# A nanobody against Legionella KdsC, edit by edit

The starting design is a 123-residue nanobody modelled against a strand and its neighboring helices on KdsC, the 3-deoxy-D-manno-octulosonate 8-phosphate phosphatase of Legionella.

Target sequence: MSNLTTKTKINDPIQRASKIKCLICDLDGVMTDGSIYMSQSGFDLKVLNALDGVGINMLIKNDIKFAILTTSEISSITHHLERFGVICYTGLSDKLPSYYHLKEELQLDDEAIAYCGDDLPDLCVMSRVGLSIAVANAVVQVKEISHWQTKKEGGHGAVREVCEFILSAQNKLESTIEDYYRRTA

Starting nanobody: EVQLLESGGGEVQPGGSLRLSCAASGFTFSISAMSWYRQAPGKQREWVSTILRYGTTYYAESVKGRFTISRDNAKNTLYLQMSSLRAEDTAVYYCATLQPLPGSSPNIADEYWGQGTLVTVKP

Backbone model:
């Protein structure tokens, strides 16, 4: 239990979060609670949480990009998401090609990227990013490889919690919140 | 309109080689990420390989060292050179690209697909 085991435990989720320039989220089970709402007409609803929207806006104000990688066909809500400057890749069969493409477009290395996931399709990207985050409702395999876990569940403010964690690790959260008190333009 | 047309599939003996081609039109090929996928009978479509705009390549573990992706920007053509083929490589192979979703901002992209070309590795 001596000096041989101490050197790597200091680099924990806070140190990883301090380097992040882009947050990637899964949609279903991360930005939503994973519920599928279907009708006889085939209409598919997604239920998002407004807390997450403000969290994403705080990231963007601090020059941290936000992206969604989803296997879902979600054209009905993508127009709402794009108003926040969100990058969104929809209808994906595999998340790795879009992850590689996004890294090239943003010119970021793995260590500058965080990924928040909940289910087995997220593992391929989560194993590569600099900060992997499991939502409270994530399956055990996702939690086991994550560097950090939220207390809140997907669709119930988990993404807001991630946004605040990243900004806090970068010493930007307090000043960002203060801007809302001051109503600055 | 994005159009992708695969060719070069056929029957081959185990250990053999094939070269697949994908002719692309309707978008700016030279700046686009291009991918190959495959779908074996009764299985889900799986990612095979990706080449990015500047030539960086990525491969699925199952094909690494046997398949080579490449592109010819002057001909708007994507290639997959397959060697050391095995029975488990039998599949329909699809060319794919990420392009902006029509009617949305450029930040929103969807994946576009060809019709595929069949590769059969005989016993």
């Amino acid at each position: 239990m001596s000096n041989l085991t101490t050197k790597t435990k200091i680099n924990d989720p806070i140190q990883r979060a301090s380097k992040i320039k882009c947050l990637i989220c899964d949609l279903d089970g991360v930005m939503t609670d994973g519920s599928i709402y279907m009708s006889q007409s085939g209409f598919d609803l997604k239920v998002l949480n407004a807390l997450d929207g403000v969290g994403i806006n705080m990231l963007i104000k601090n020059d941290i990009k936000f992206a969604i990688l989803t296997t879902s066909e979600i054209s009905s809500i993508t127009h709402h998401l794009e108003r926040f400057g969100v990058i969104c890749y929809t209808g994906l069969s595999d998340k790795l090609p879009s992850y590689y493409h996004l890294k090239e477009e943003l010119q970021l290395d793995d260590e500058a990227i965080a990924y928040c996931g909940d289910d087995l399709p997220d593992l391929c990207v989560m194993s590569r990013v600099g900060l992997s985050i499991a939502v409270a409702n994530a399956v055990v395999q996702v939690k086991e490889i994550s560097h950090w876990q939220t207390k809140k569940e997907g669709g119930h403010g988990a993404v807001r919690e991630v946004c605040e964690f990243i900004l806090s690790a970068q010493n930007k959260l307090e000043s960002t919140i203060e801007d809302y008190y001051r109503r600055t333009a | 309109e994005v159009q992708l047309l695969e060719s070069g599939g056929g029957e081959v003996q185990p250990g053999g080689s094939l070269r697949l081609s994908c002719a692309a039109s309707g978008f700016t090929f030279s700046i686009s990420a291009m991918s190959w996928y495959r779908q074996a009978p009764g299985k889900q479509r799986e990612w095979v390989s990706t080449i990015l705009r500047y030539g960086t390549t990525y491969y699925a573990e199952s094909v690494k060292g046997r398949f080579t992706i490449s592109r010819d920007n002057a001909k708007n053509t994507l290639y997959l050179q397959m060697s050391s083929l095995r029975a488990e490589d039998t599949a329909v192979y699809y060319c794919a690209t990420l392009q902006p979703l029509p009617g949305s901002s450029p930040n929103i992209a969807d994946e576009y697909w060809g019709q595929g070309t069949l590769v059969t590795v005989k016993p």

The binder's CDR3 pairs with the target strand, backbone to backbone, at C88 and T90. Its CDR2 and framework W47 lie against the helix carrying target Y100 and E104. Numbering is sequential along each chain, with no antibody scheme applied.

All structures here are predictions, and every verdict on binding is computed from them rather than measured. Each round edits the baseline, the best design so far.

## Around the Y100 to E104 helix

Round 1 makes the CDR3 edits L98R and N107M. Binder L98 rests against target Y89, S98 and H101, while N107 touches I87 and pairs with the backbone of C88. The predicted loss is large, and the variant has no reliable placement. A long, charged arginine may suit the leucine's niche badly, though either edit could be responsible.

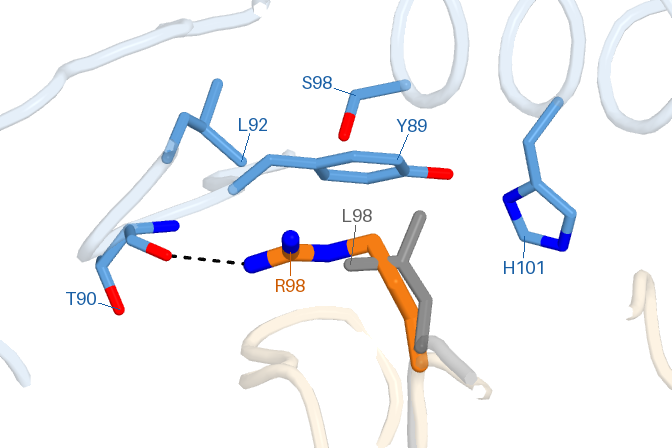
L98R beside target Y89, T90, L92, S98 and H101, with the old side chain gray, the new one orange and target residues blue. Each close-up shows one of several predicted models, with close polar atoms joined by dashes; the text follows the consensus of the predictions, so the two can differ.

Round 2 tries L52H in CDR2, where leucine lies against target Y100 and E104. The modelled interface deteriorates sharply, leaving no dependable contacts to read. A flat, polar histidine probably cannot reproduce leucine's hydrophobic fit against the tyrosine.

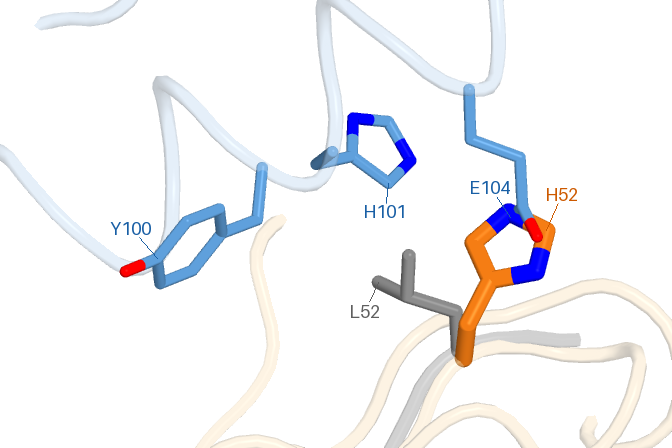
L52H laid onto the earlier design's pose, near target Y100, H101 and E104.

Round 3 combines R53Y and Y58I. Binder R53 touches target E104 and makes a backbone hydrogen bond to it, while Y58 leans on Y100. This is a far poorer predicted binder, with an uncertain position. Losing a positive charge near glutamate, an aromatic contact, or both may explain it.

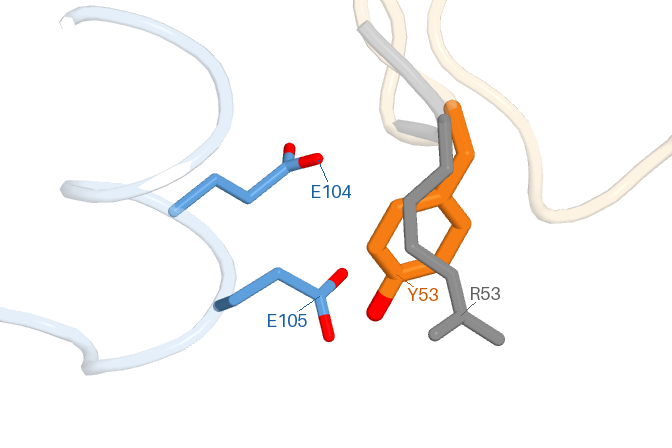
R53Y on the earlier design's pose, beside target E104 and E105.

Round 4 replaces the same E104-contacting arginine through R53H and adds G103E at a CDR3 site with no consistent target contact. A large predicted loss follows, with no trustworthy pose. Both edits shift the binder's charge toward negative, which may suit this glutamate-bearing surface poorly.

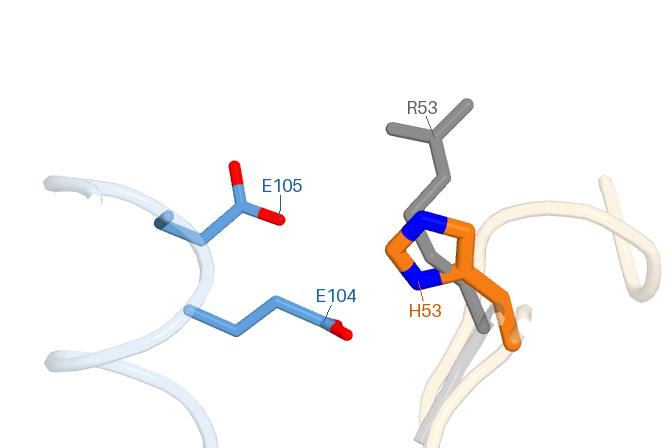
R53H on the earlier design's pose, with target E104 and E105.

Round 5 makes S35Y in CDR1, where serine only grazes target P97. The modelled interface deteriorates. Tyrosine presses against P97 and hydrogen bonds to H101, but binder W47 and L52 both lose contact with target Y100. The larger ring seems to gain its contacts at its neighbors' expense.

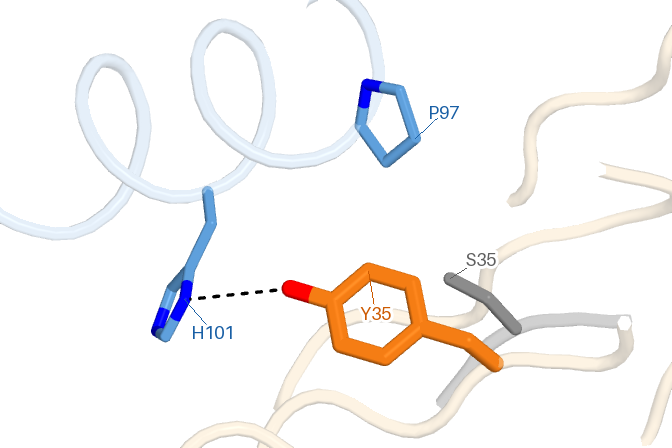
S35Y with target P97 and H101.

Round 6 tests A33K, at a CDR1 alanine that sits against target H101. Predicted binding falls steeply, and the complex cannot be modelled with confidence. A spot that accommodates a methyl group probably lacks room for a long, charged lysine.

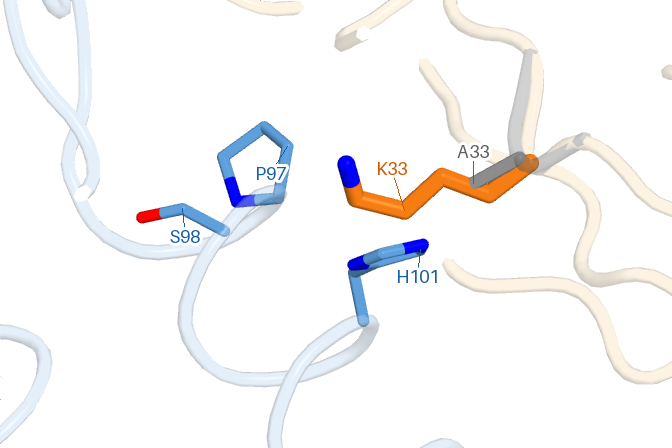
A33K on the earlier design's pose, near target P97, S98 and H101.

## The CDR3 loop near E82

Round 7 pairs G103D with S104F. Binder G103 has no regular partner, and S104 just brushes target T78 and E82. The result is a much poorer predicted binder with no clear docking position. The loop may need glycine's flexibility, or the added charge or bulk may fit badly.

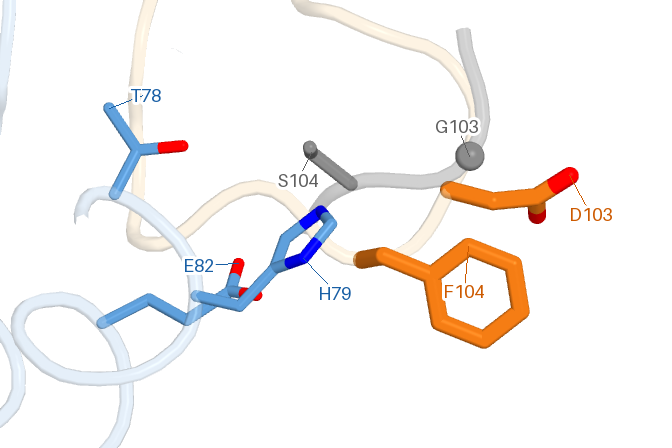
S104F and G103D on the earlier design's pose, with target T78, H79 and E82.

Round 8 changes that glycine through G103L, together with S105K. Binder S105 touches target E82 and makes a backbone hydrogen bond to it. The outcome is a predicted loss. Neither new residue holds a steady contact, so offering lysine to a glutamate yields no salt bridge here. Losing the E82 contact plausibly contributes.

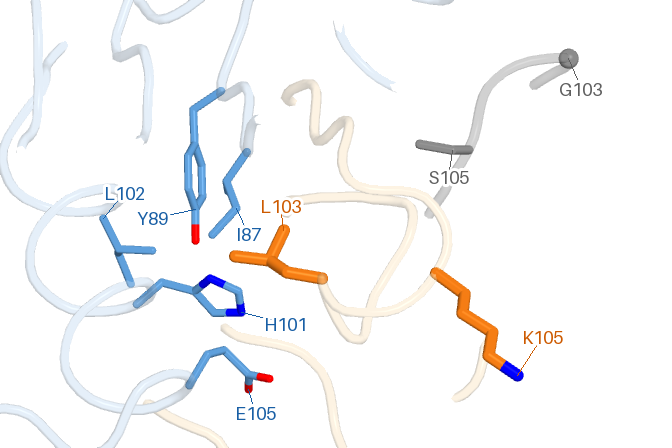
G103L and S105K, with the old binder laid onto the new pose, and target I87, Y89, H101, L102 and E105.

Round 9 spans CDR2 and CDR3 with L52I and S104K. The leucine contacts target Y100 and E104, and the serine skims T78 and E82. The modelled interface deteriorates badly, and no convincing pose emerges. Alongside L52H, this suggests that leucine's shape matters, although the lysine could also be the cause.

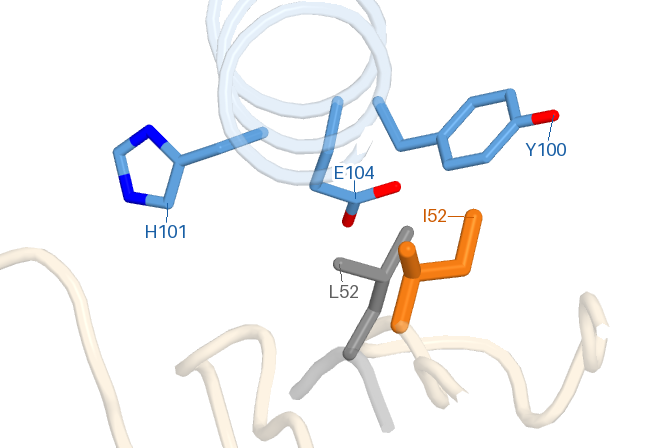
L52I beside target Y100, H101 and E104.

Round 10 introduces S105E and I108N. Both original residues touch target E82, and I108 also meets T78 and C88. The predicted loss is again large, with the binder's placement unresolved. Repulsion between glutamates and the loss of hydrophobic packing are both plausible reasons. The starting design remains the baseline.

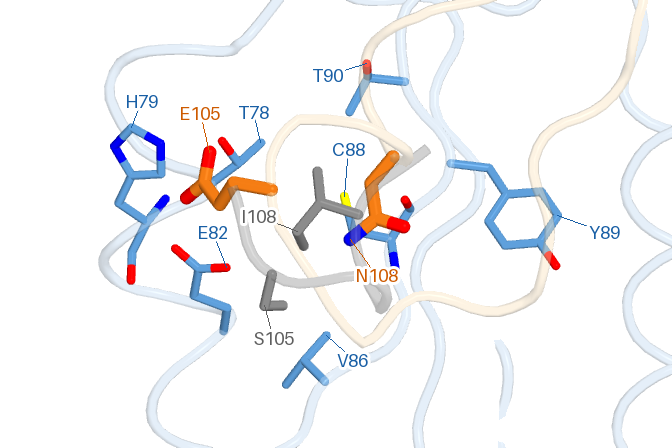
I108N and S105E on the earlier design's pose, with target T78, H79, E82, V86, C88, Y89 and T90.

## CDR2 on the helix, CDR3 on the strand

Round 11 makes Y54S, at a CDR2 tyrosine lying against target E104. The modelled interface improves greatly, and this variant becomes the baseline. Serine hydrogen bonds to E104 through both backbone and side-chain contacts. Its short reach probably lets the loop settle close to the glutamate, where the bulky ring offered only packing.

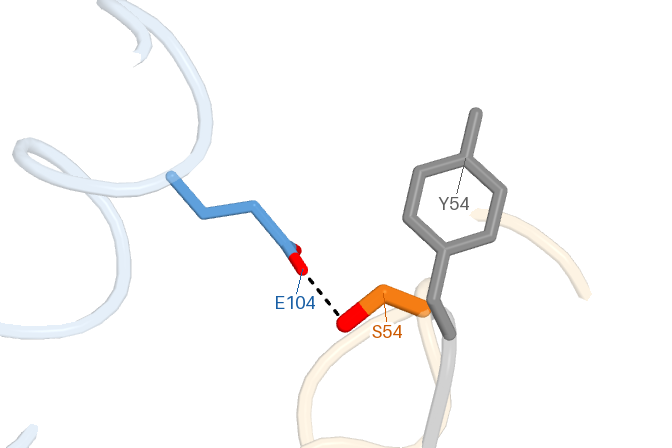
Y54S beside target E104.

Round 12 tries N107Y and E111L. In this baseline, binder N107 pairs with the backbone of target C88, and E111 hydrogen bonds to S93. The variant is a poorer predicted binder and is set aside. Y107 keeps the pairing and touches I87, while L111 pairs with the T90 backbone and contacts L92. However, the S93 bond disappears, as does binder L98's contact with target S98, and these losses may outweigh the additions.

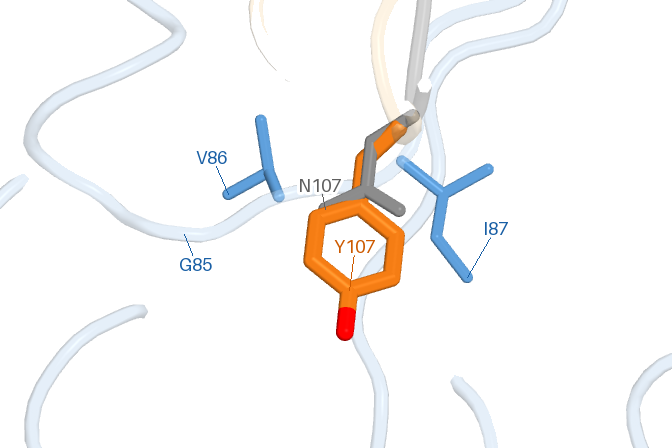
N107Y with target G85, V86 and I87.

Round 13 brings R53K and Y59F. Binder R53 has a backbone hydrogen bond to target E104, while Y59 makes no lasting contact. There is a predicted gain, and both edits join the baseline. Lysine keeps the bond, rests against E104 and forms a salt bridge with E105, although binder L98 loses touch with target S98. The salt bridge is a plausible contributor, but Y59F's share cannot be separated.

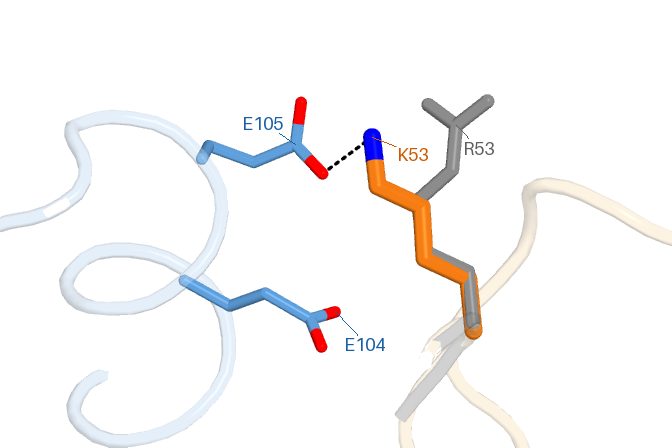
R53K with target E104 and E105.

Round 14 combines T50F and S104G. Binder T50 lightly touches target P97, and S104 now grazes H79 and E82. The modelled interface deteriorates severely, so the baseline stands. Phenylalanine contacts P97, Y100 and H101, binder L98 gains contact with H101, and glycine has no stable partner. These contacts do not explain the loss, though crowding at the helix or a looser CDR3 might.

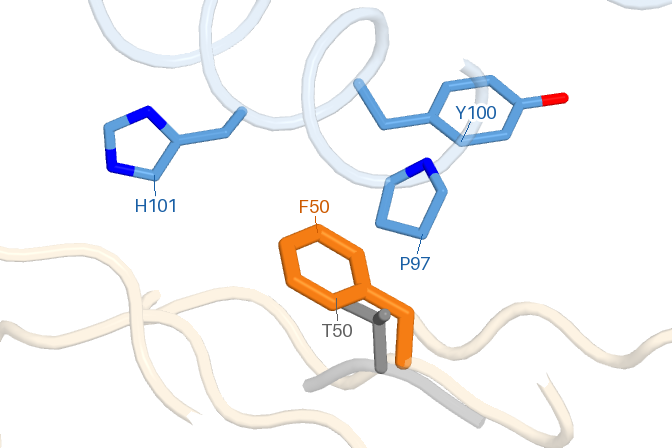
T50F with target P97, Y100 and H101.

Round 15 makes A109W and D110H. Binder A109 pairs with the backbone of target C88 and T90 and touches Y89, while D110 hydrogen bonds to T90. This is a better predicted binder, and both edits are kept. Tryptophan preserves the pairing and the Y89 contact while reaching H101. Histidine lies against E73 and T90 and hydrogen bonds to E73, and binder L98 regains target S98 and H101. Broader aromatic packing and the removal of a negative charge near E73 may both help.

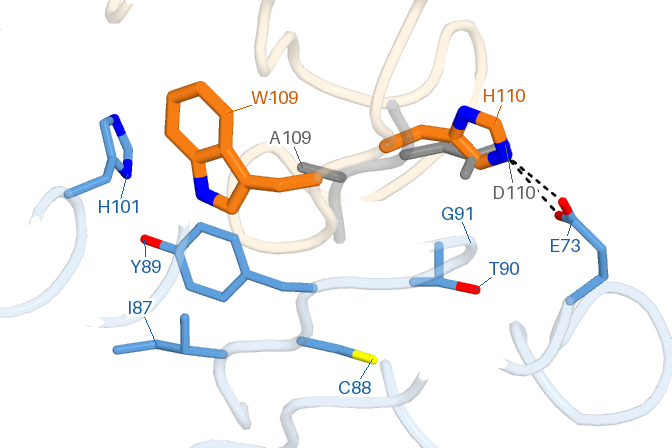
A109W and D110H with target E73, I87, C88, Y89, T90, G91 and H101.

## The whole interface

The best design overall carries R53K, Y54S, Y59F, A109W and D110H. It is a far better predicted binder than the start, with a confidently modelled interface.

Final nanobody: EVQLLESGGGEVQPGGSLRLSCAASGFTFSISAMSWYRQAPGKQREWVSTILKSGTTYFAESVKGRFTISRDNAKNTLYLQMSSLRAEDTAVYYCATLQPLPGSSPNIWHEYWGQGTLVTVKP

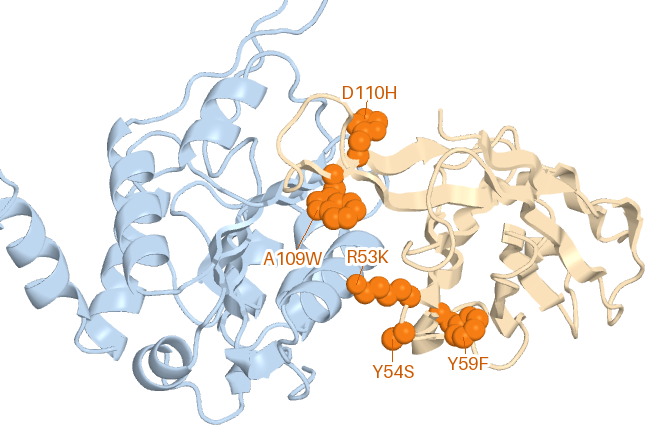
The final complex, with the target pale blue, the binder pale orange and side chains that differ from the start as orange spheres.

At target E104 and E105, the predictions favor a small hydrogen-bonding residue at binder position 54 and a positive one at 53. Serine at 54 has the clearest support, since it brings a large predicted gain on its own. Around target Y100, they favor keeping the hydrophobic cluster of binder W47, L52 and Y58.

Along the target strand, the favored design pairs binder positions 107 and 109 with the backbone of C88 and T90. Binder L98 and W109 cover target Y89 and H101, histidine at 110 faces E73, and S105 and I108 meet E82. These preferences rest on paired edits, so each is less certain.

The predictions argue against bulky residues at binder positions 33 and 35, and possibly 50, and against replacing L52. They also suggest leaving positions 103 to 105 alone, since every variant that touches them shows a predicted loss, though always with another edit present. Extra contacts are not enough on this surface: a new side chain is most promising when it preserves the Y100 packing and the strand pairing.